Mutating a minibinder against a pentapeptide repeat protein

The target is a pentapeptide repeat-containing protein from Enterobacterales.

Target sequence: NGAQLSQCNFKGASLKAAQLNQVNASQALFMEADLTGAHCKGSLFDQAIFVGAVLERTDFTGSRFFQSILHQVKASRALFIRCDLTYSDFTAADISMADLRGATISRTRMHRARQENAQFSGRQGILEFDEELLAAEAWSAQRQSRS

Starting binder: DDALNELADKVRELVEELAERLGPDDELEVAALDRRIEAVKEYMEKNPDAENTKDARNRLRQKGLSALSRAPEIEDFEEIYSKFQNDFDAIADR

A model of the two together, with the target as the first chain:
């Protein structure tokens, strides 16, 4: 709790049930880390990278994820209550049954995210589909076959 | 906005470096990202107020971080991440 963890590399780390309340983990790398059941209230994760992390039942209440990347995270039942998720990216994440009530979700990408039974106070600002990515993928596939 | 063009170039440089490390299949993602970057530049050309400039910069950083995150397994991920963020901040803070 209260630790300065900015720019630290926790790739693949086991942080199950860890006490990370009110930490500064901005720009930290959590790729493939296991934070199952961790306590991360009021913490800073701005621009942190969580690709493939396990965030099941992790408590992020009141935390910031400004411009964070949460691709393919397993975050079922995670608590994102009152988080700032502005510009964050949950592409292909599993946030089923997660609680996002009170979260700021301006320009939060949820392309192909699993959101069953997730709770929101409102869904304005969510980018449900990355139309630019979909169009670019189709265009690139055509270009590749012709070059 | 010269700063926006410089930021777009940094994202392009990042993506090109990633393509060199990931091989042919990821070269398609590089070409697709170029189109996404151009779309941001066109948006700013048509909507040049201060709030849209800030939004465009935030979108460019996010595109760079998202692109890097498609290759989480590369050996020097942390070094590339740090360089991109430092270069981006240096331009954005001017």
């Amino acid at each position: 709790n209260g630790a300065q963890l900015s720019q630290c590399n926790f790739k693949g780390a086991s942080l199950k049930a860890a006490q990370l309340n009110q930490v500064n983990a901005s720009q930290a790398l959590f790729m493939e880390a296991d934070l199952t059941g961790a306590h991360c209230k009021g913490s800073l994760f701005d621009q942190a990278i969580f690709v493939g992390a396990v965030l099941e039942r992790t408590d992020f209440t009141g935390s910031r994820f400004f411009q964070s990347i949460l691709h393919q995270v397993k975050a079922s039942r995670a608590l994102f209550i009152r988080c700032d998720l502005t510009y964050s990216d949950f592409t292909a994440a599993d946030i089923s049954m997660a609680d996002l009530r009170g979260a700021t979700i301006s320009r939060t990408r949820m392309h192909r995210a699993r959101q069953e039974n997730a709770q929101f106070s409102g869904r304005q600002g969510i980018l449900e589909f990355d139309e630019e990515l979909l169009a670019a993928e189709a265009w690139s596939a055509q270009r590749q076959s012709r070059s | 906005d010269d700063a926006l063009n410089e930021l777009a170039d940094k994202v392009r440089e990042l993506v090109e470096e990633l393509a060199e490390r990931l091989g042919p299949d990821d070269e398609l993602e590089v070409a697709a990202l170029d189109r996404r970057i151009e779309a941001v530049k066109e948006y700013m050309e048509k909507n040049p107020d201060a709030e849209n400039t800030k939004d465009a910069r935030n979108r460019l950083r996010q595109k760079g971080l998202s692109a890097l995150s498609r290759a989480p397994e590369i050996e020097d991920f942390e070094e590339i991440y740090s360089k991109f963020q430092n270069d981006f901040d240096a331009i954005a803070d001017r």

All structures and binding effects here are computed, not measured.

What does Gln62Arg do in the binder's third helix?

Prediction: The mutant ranks about level with the starting design, which stays. Gln62 hydrogen-bonds to target Asp89, whereas arginine reaches the backbone of target Tyr87, Ser88 and Arg107. It also brings positive charge near target Arg109, which may cancel the gain.

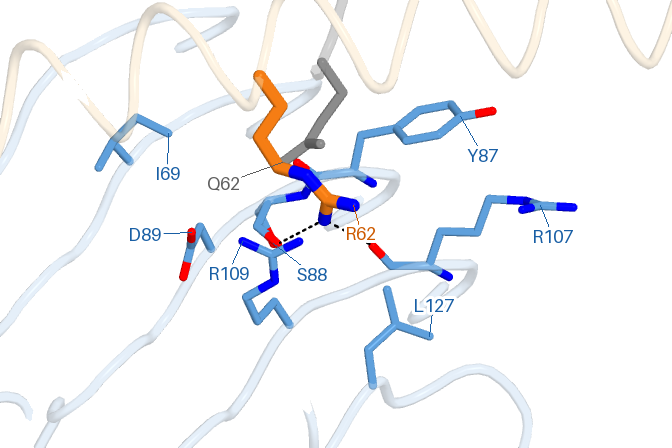
Gln62Arg near target Tyr87, Asp89 and Arg109, with the old side chain gray, the new one orange and target residues blue. Only one of the repeated predictions is pictured each time, with dashes for its possible hydrogen bonds; the text goes by what most predictions agree on, which may be fewer bonds.

How does Ser66Tyr, in the same helix, compare?

Prediction: Computed binding drops sharply. Ser66 only grazes target Ile69, His71 and Asp89. With tyrosine there is no reliable bound structure, perhaps because the ring lacks room.

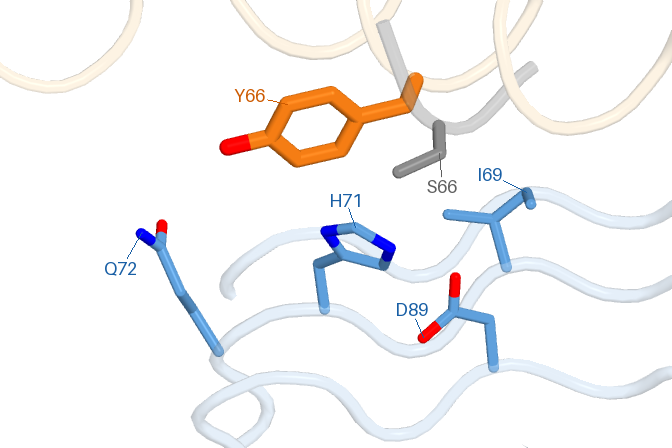
Ser66Tyr with target Ile69, His71 and Asp89.

What happens with Glu78Gln in the fourth helix?

Prediction: The ranking hardly moves, and Glu78 stays. Both side chains hydrogen-bond to target Asn9 and rest against Asn9 and Leu29, and glutamine adds a bond to the target's Gln7 backbone. The negative charge seems dispensable.

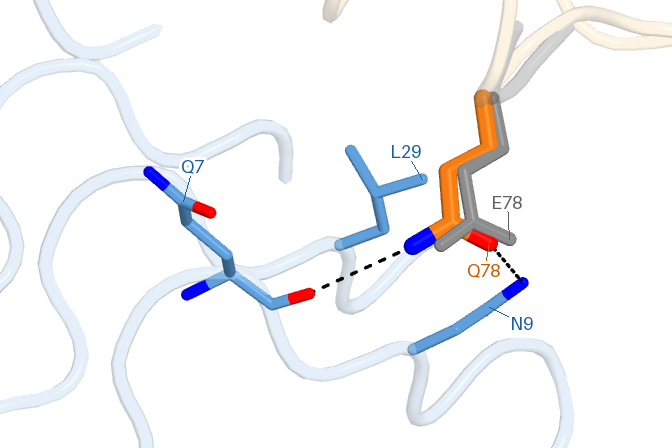
Glu78Gln with target Gln7, Asn9 and Leu29.

And Tyr81Thr, a turn further along?

Prediction: It comes out far behind. Tyr81 lies against target Gln27, Leu29 and Ile49 and hydrogen-bonds to the Gln47 backbone. Threonine is probably too short for either job, and its complex cannot be modelled with confidence.

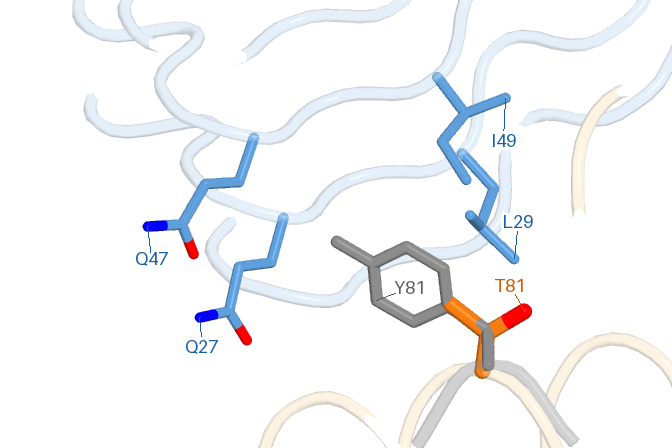
Tyr81Thr with target Gln27, Leu29, Gln47 and Ile49.

What does Asp55Glu do in the third helix?

Prediction: This mutant ranks lower. The longer acid trades a hydrogen bond to target Tyr87 for a salt bridge with target Arg107. Binder Arg59 loses its packing against Arg107, and binder Gln62 its bond to target Asp89, so the bridge may cost more than it brings.

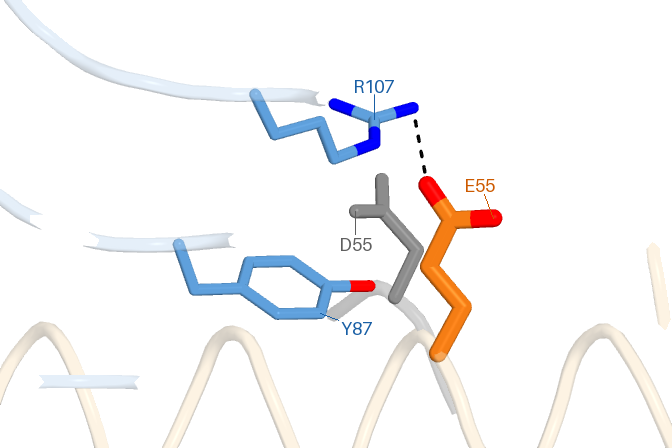
Asp55Glu with target Tyr87 and Arg107.

How do Arg35Ala, in the second helix, and Pro72Met, in a loop, fare together?

Prediction: The pair ranks much worse. Arg35 only brushes target Trp139, and alanine makes no lasting contact. Methionine keeps proline's contacts with target Lys11 and Val51 and adds Met31 and Glu32. These contacts do not explain the drop, and neither mutation can be singled out.

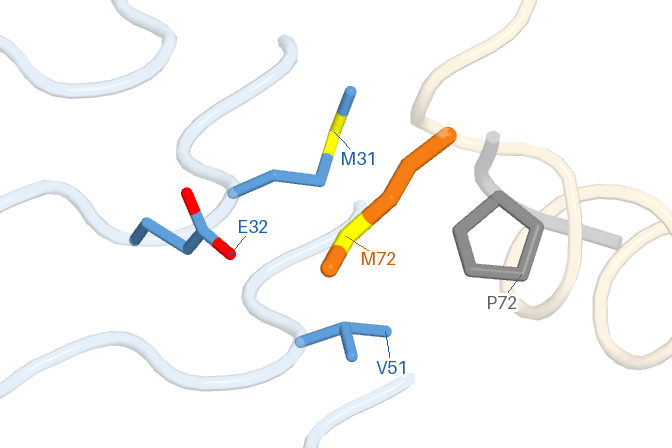
Pro72Met with target Met31, Glu32 and Val51.

What about Arg61Val in the third helix?

Prediction: Computed binding goes down steeply. Arg61 lies along target Gln47 and Gln67 and hydrogen-bonds to the latter. Valine merely touches Gln67, suggesting that this polar patch suits a long side chain with a polar tip.

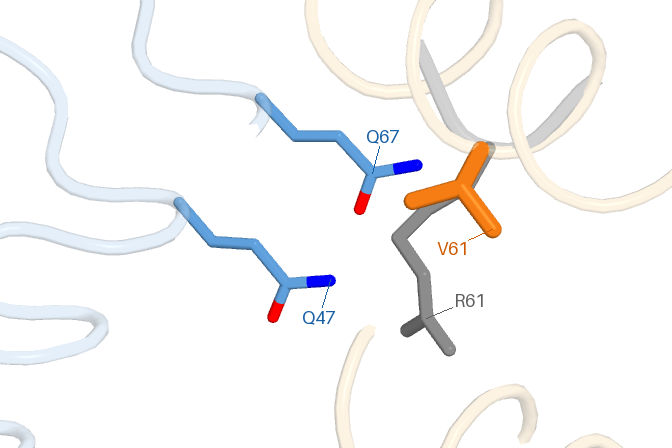
Arg61Val with target Gln47 and Gln67.

Where does Asn58Gln, a turn earlier, rank?

Prediction: It roughly ties, so Asn58 stays. Glutamine preserves the backbone hydrogen bond with target Gln67 and the packing against Tyr87. Another bond to Gln67 and contact with target Phe66 bring no clear benefit.

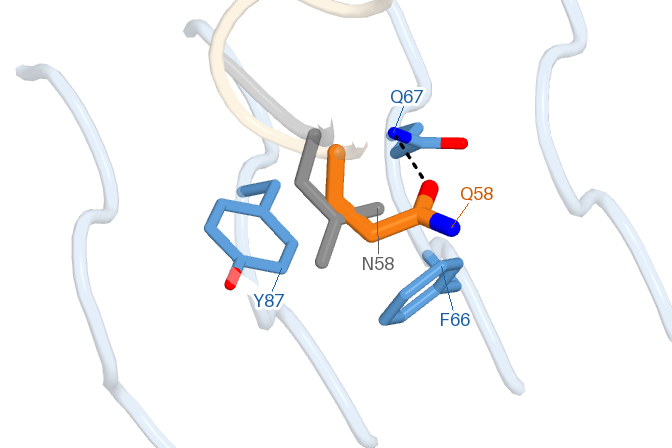
Asn58Gln with target Phe66, Gln67 and Tyr87.

What does Glu78His do in the fourth helix?

Prediction: It comes out ahead and becomes the best design so far. Histidine gives up glutamate's contacts with target Asn9 but stays against Leu29. Elsewhere, binder Glu27 gains a salt bridge with target Arg143, while binder Leu28 and Ala39 meet target Ala136 and Glu132. Since neutral glutamine changed little, the ring may help by reseating the binder, though its own contacts do not explain the gain.

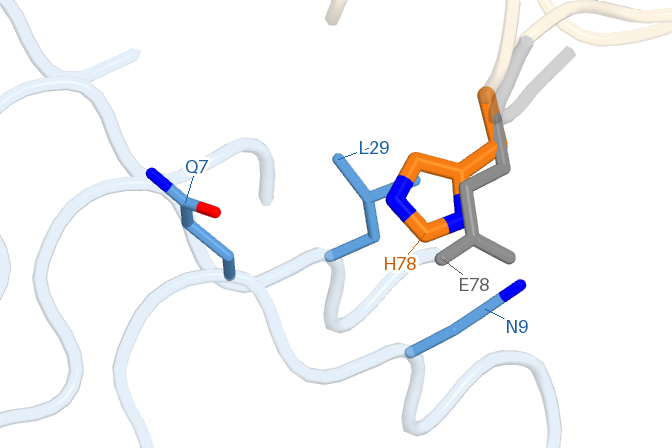
Glu78His with target Gln7, Asn9 and Leu29.

With His78 carried forward, how does Ala31Phe fare in the second helix?

Prediction: The mutant ranks worse. Ala31 nestles against target Trp139, but phenylalanine finds no steady partner. Binder Ala32 and Arg35 also lose packing, as though the ring pushes the helices apart.

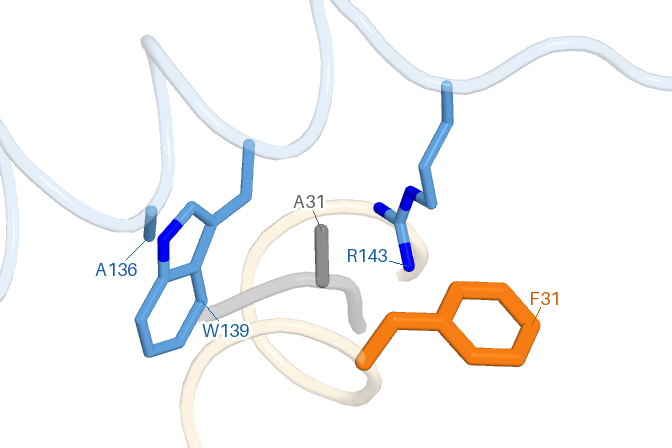
Ala31Phe with target Ala136, Trp139 and Arg143.

And Ala32Val, next door?

Prediction: Computed binding goes down. Either residue touches target Leu133, but with valine, binder Ala31 leaves target Trp139 and binder Arg35 leaves target Ala135. The branched side chain may be too wide for this spot.

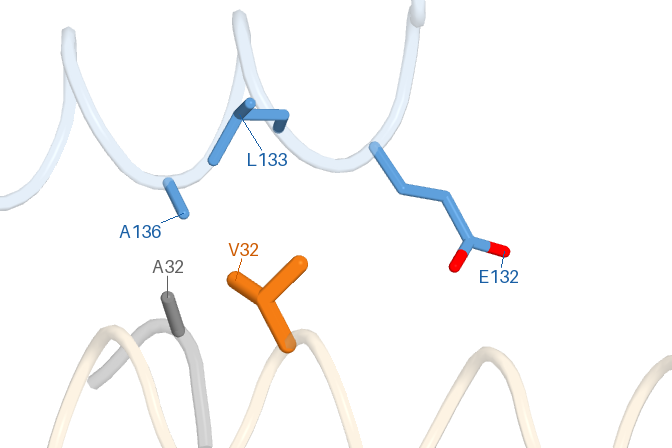
Ala32Val with target Glu132, Leu133 and Ala136.

What do Arg35Ala and Pro72Met do alongside His78?

Prediction: They fall far behind the best design so far. Here Arg35 stretches across target Glu132, Ala135 and Ala136, while alanine reaches only Ala136. Methionine adds target Lys11, Met31 and Glu32 to proline's contact with Val51. Salt bridges from binder Glu27 to target Arg143 and binder Arg36 to target Glu132 disappear, and either mutation could be responsible.

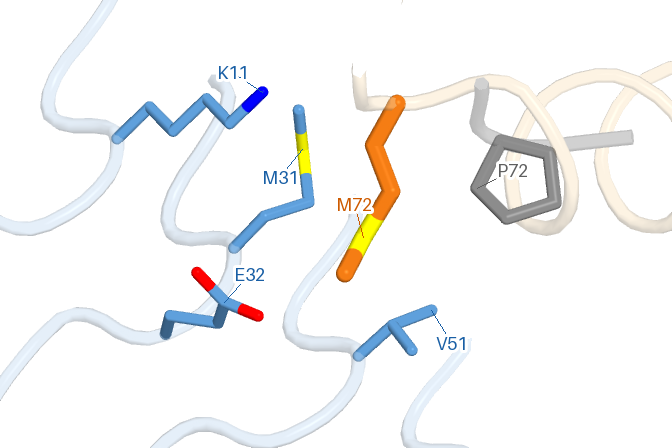
Pro72Met with target Lys11, Met31, Glu32 and Val51.

How does Ser69Gly in the third helix fare with Ser82Lys in the fourth?

Prediction: The pair ranks higher and becomes the best design so far. Ser69 rests against target Ile69, whereas glycine makes a backbone hydrogen bond with target His71, possibly by allowing a closer approach. Neither residue at binder position 82 holds a target contact, and binder His78 now touches target Asn9. The credit cannot be divided between the mutations.

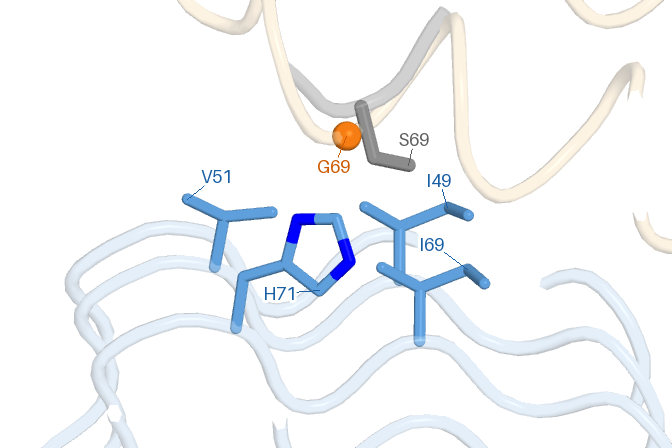
Ser69Gly with target Ile69 and His71.

With Gly69 and Lys82 also carried forward, what does Arg59Lys do in the third helix?

Prediction: It ranks far lower. Arg59 packs against target Arg107 despite their like charges, as the flat tips of arginines can. Lysine keeps the nearby positive charge without the packing, a likely reason for the drop.

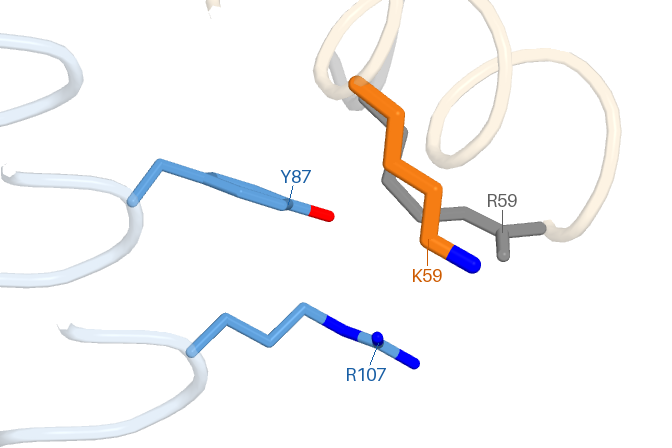
Arg59Lys with target Tyr87 and Arg107.

How does Ala32Val behave in this background?

Prediction: Computed binding falls a long way. Valine adds target Ala136 to the Leu133 contact, but binder Ala31 again loses target Trp139, and binder Arg35 loses target Glu132 and Ala135. Extra bulk appears to unseat the neighbors.

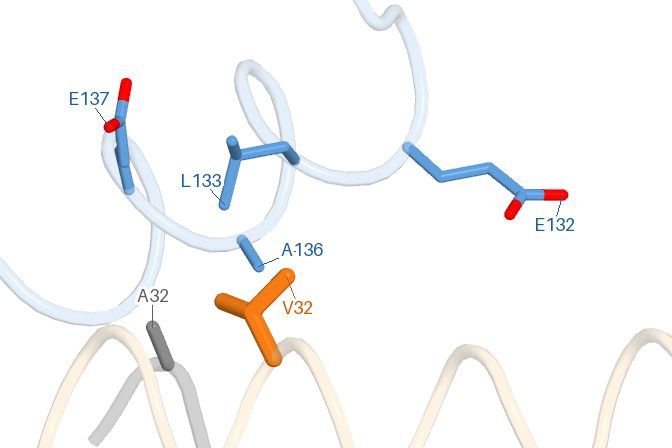
Ala32Val with target Glu132, Leu133 and Ala136.

And Ala31Phe in this background?

Prediction: It comes out behind. This time the ring keeps alanine's contact with target Trp139 and reaches Ala136, but binder Arg35 comes away from target Ala135 and Ala136. Crowding is again plausible.

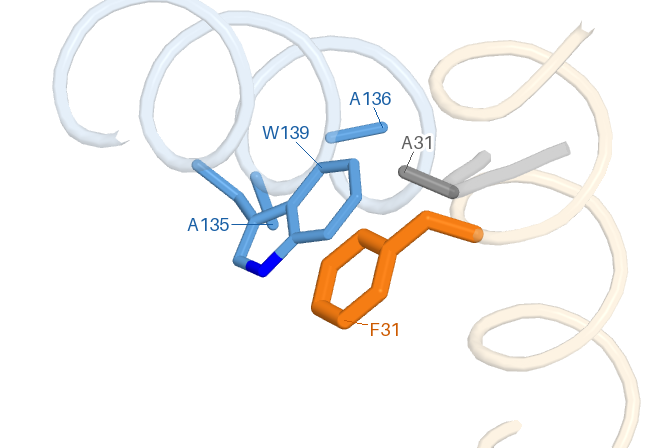
Ala31Phe with target Ala135, Ala136 and Trp139.

What does the loop mutation Pro72Met do alone?

Prediction: It ranks much lower. Methionine again touches target Met31 and Glu32 as well as Val51, yet binder Glu27, Leu28 and Ala31 lose contacts with the target's helical region. Proline's rigidity may keep the binder aligned. This mutation could account for the earlier paired results, leaving the effect of Arg35Ala unknown.

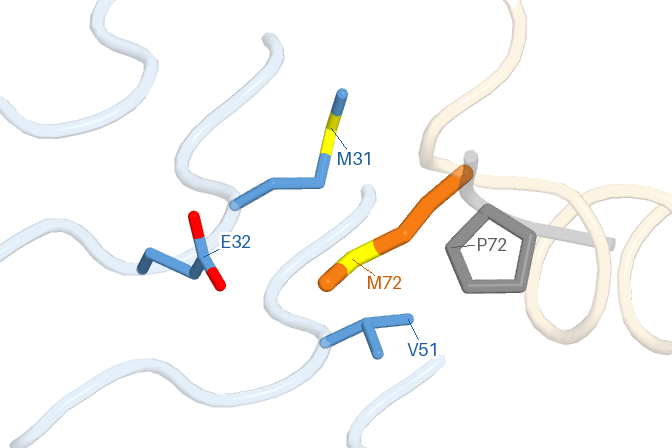
Pro72Met with target Met31, Glu32 and Val51.

What happens when Ala32Val joins Lys63Tyr in the third helix?

Prediction: The pair ranks worse than the best design so far. Valine touches target Glu132 as well as Leu133, and binder Ala31 again leaves target Trp139. Tyrosine gives up lysine's salt bridge with target Glu132 and only skims Arg109. Ala32Val alone already ranks far lower, so the loss cannot be pinned on tyrosine.

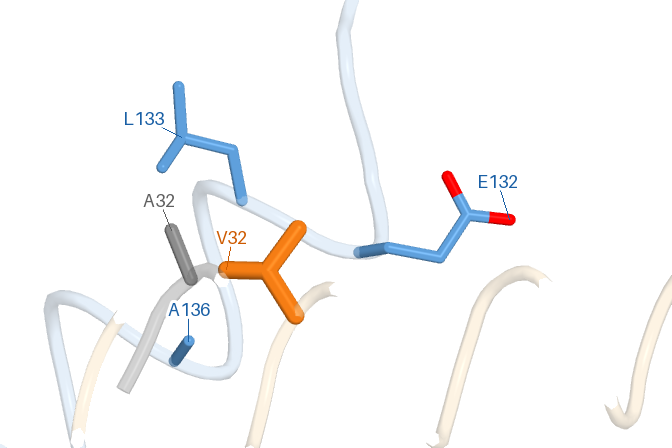
Ala32Val with target Glu132, Leu133 and Ala136, the old binder laid onto the new pose.

The best design overall carries Ser69Gly, Glu78His and Ser82Lys. It comes out far ahead of the start in the prediction, with a confidently modelled interface.

Final binder: DDALNELADKVRELVEELAERLGPDDELEVAALDRRIEAVKEYMEKNPDAENTKDARNRLRQKGLSALGRAPEIEDFHEIYKKFQNDFDAIADR

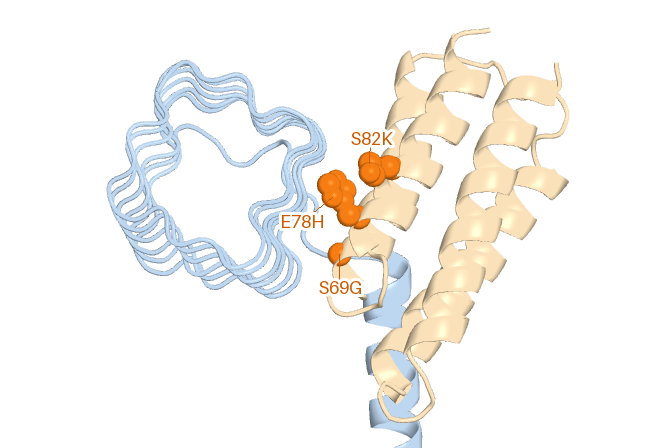
The final complex, with the target pale blue, the binder pale orange and side chains that differ from the start as orange spheres.

Along the target's loops, the predictions favor a large aromatic residue at binder position 81, against target Gln27 and Ile49, and histidine at 78, against target Asn9 and Leu29. They favor binder Arg61 beside target Gln67, binder Arg59 against target Arg107 and the short binder Asp55 at target Tyr87. Binder position 72 suits proline and 66 a small side chain, while Gly69 and Lys82 are supported only as a pair. Binder positions 58 and 62 tolerate the longer polar residues tried.

Against the target's helical region, the predictions favor alanine at binder positions 31 and 32, facing target Trp139 and Leu133. Around them, the modelled interface pairs binder Glu27 with target Arg143, and binder Arg36 and Lys63 with target Glu132. The changes to avoid are added bulk at binder positions 31, 32 and 66, shorter side chains at 59, 61 and 81, a longer acid at 55, and methionine at 72. Extra contacts at one position often accompany lower computed binding when contacts elsewhere are lost.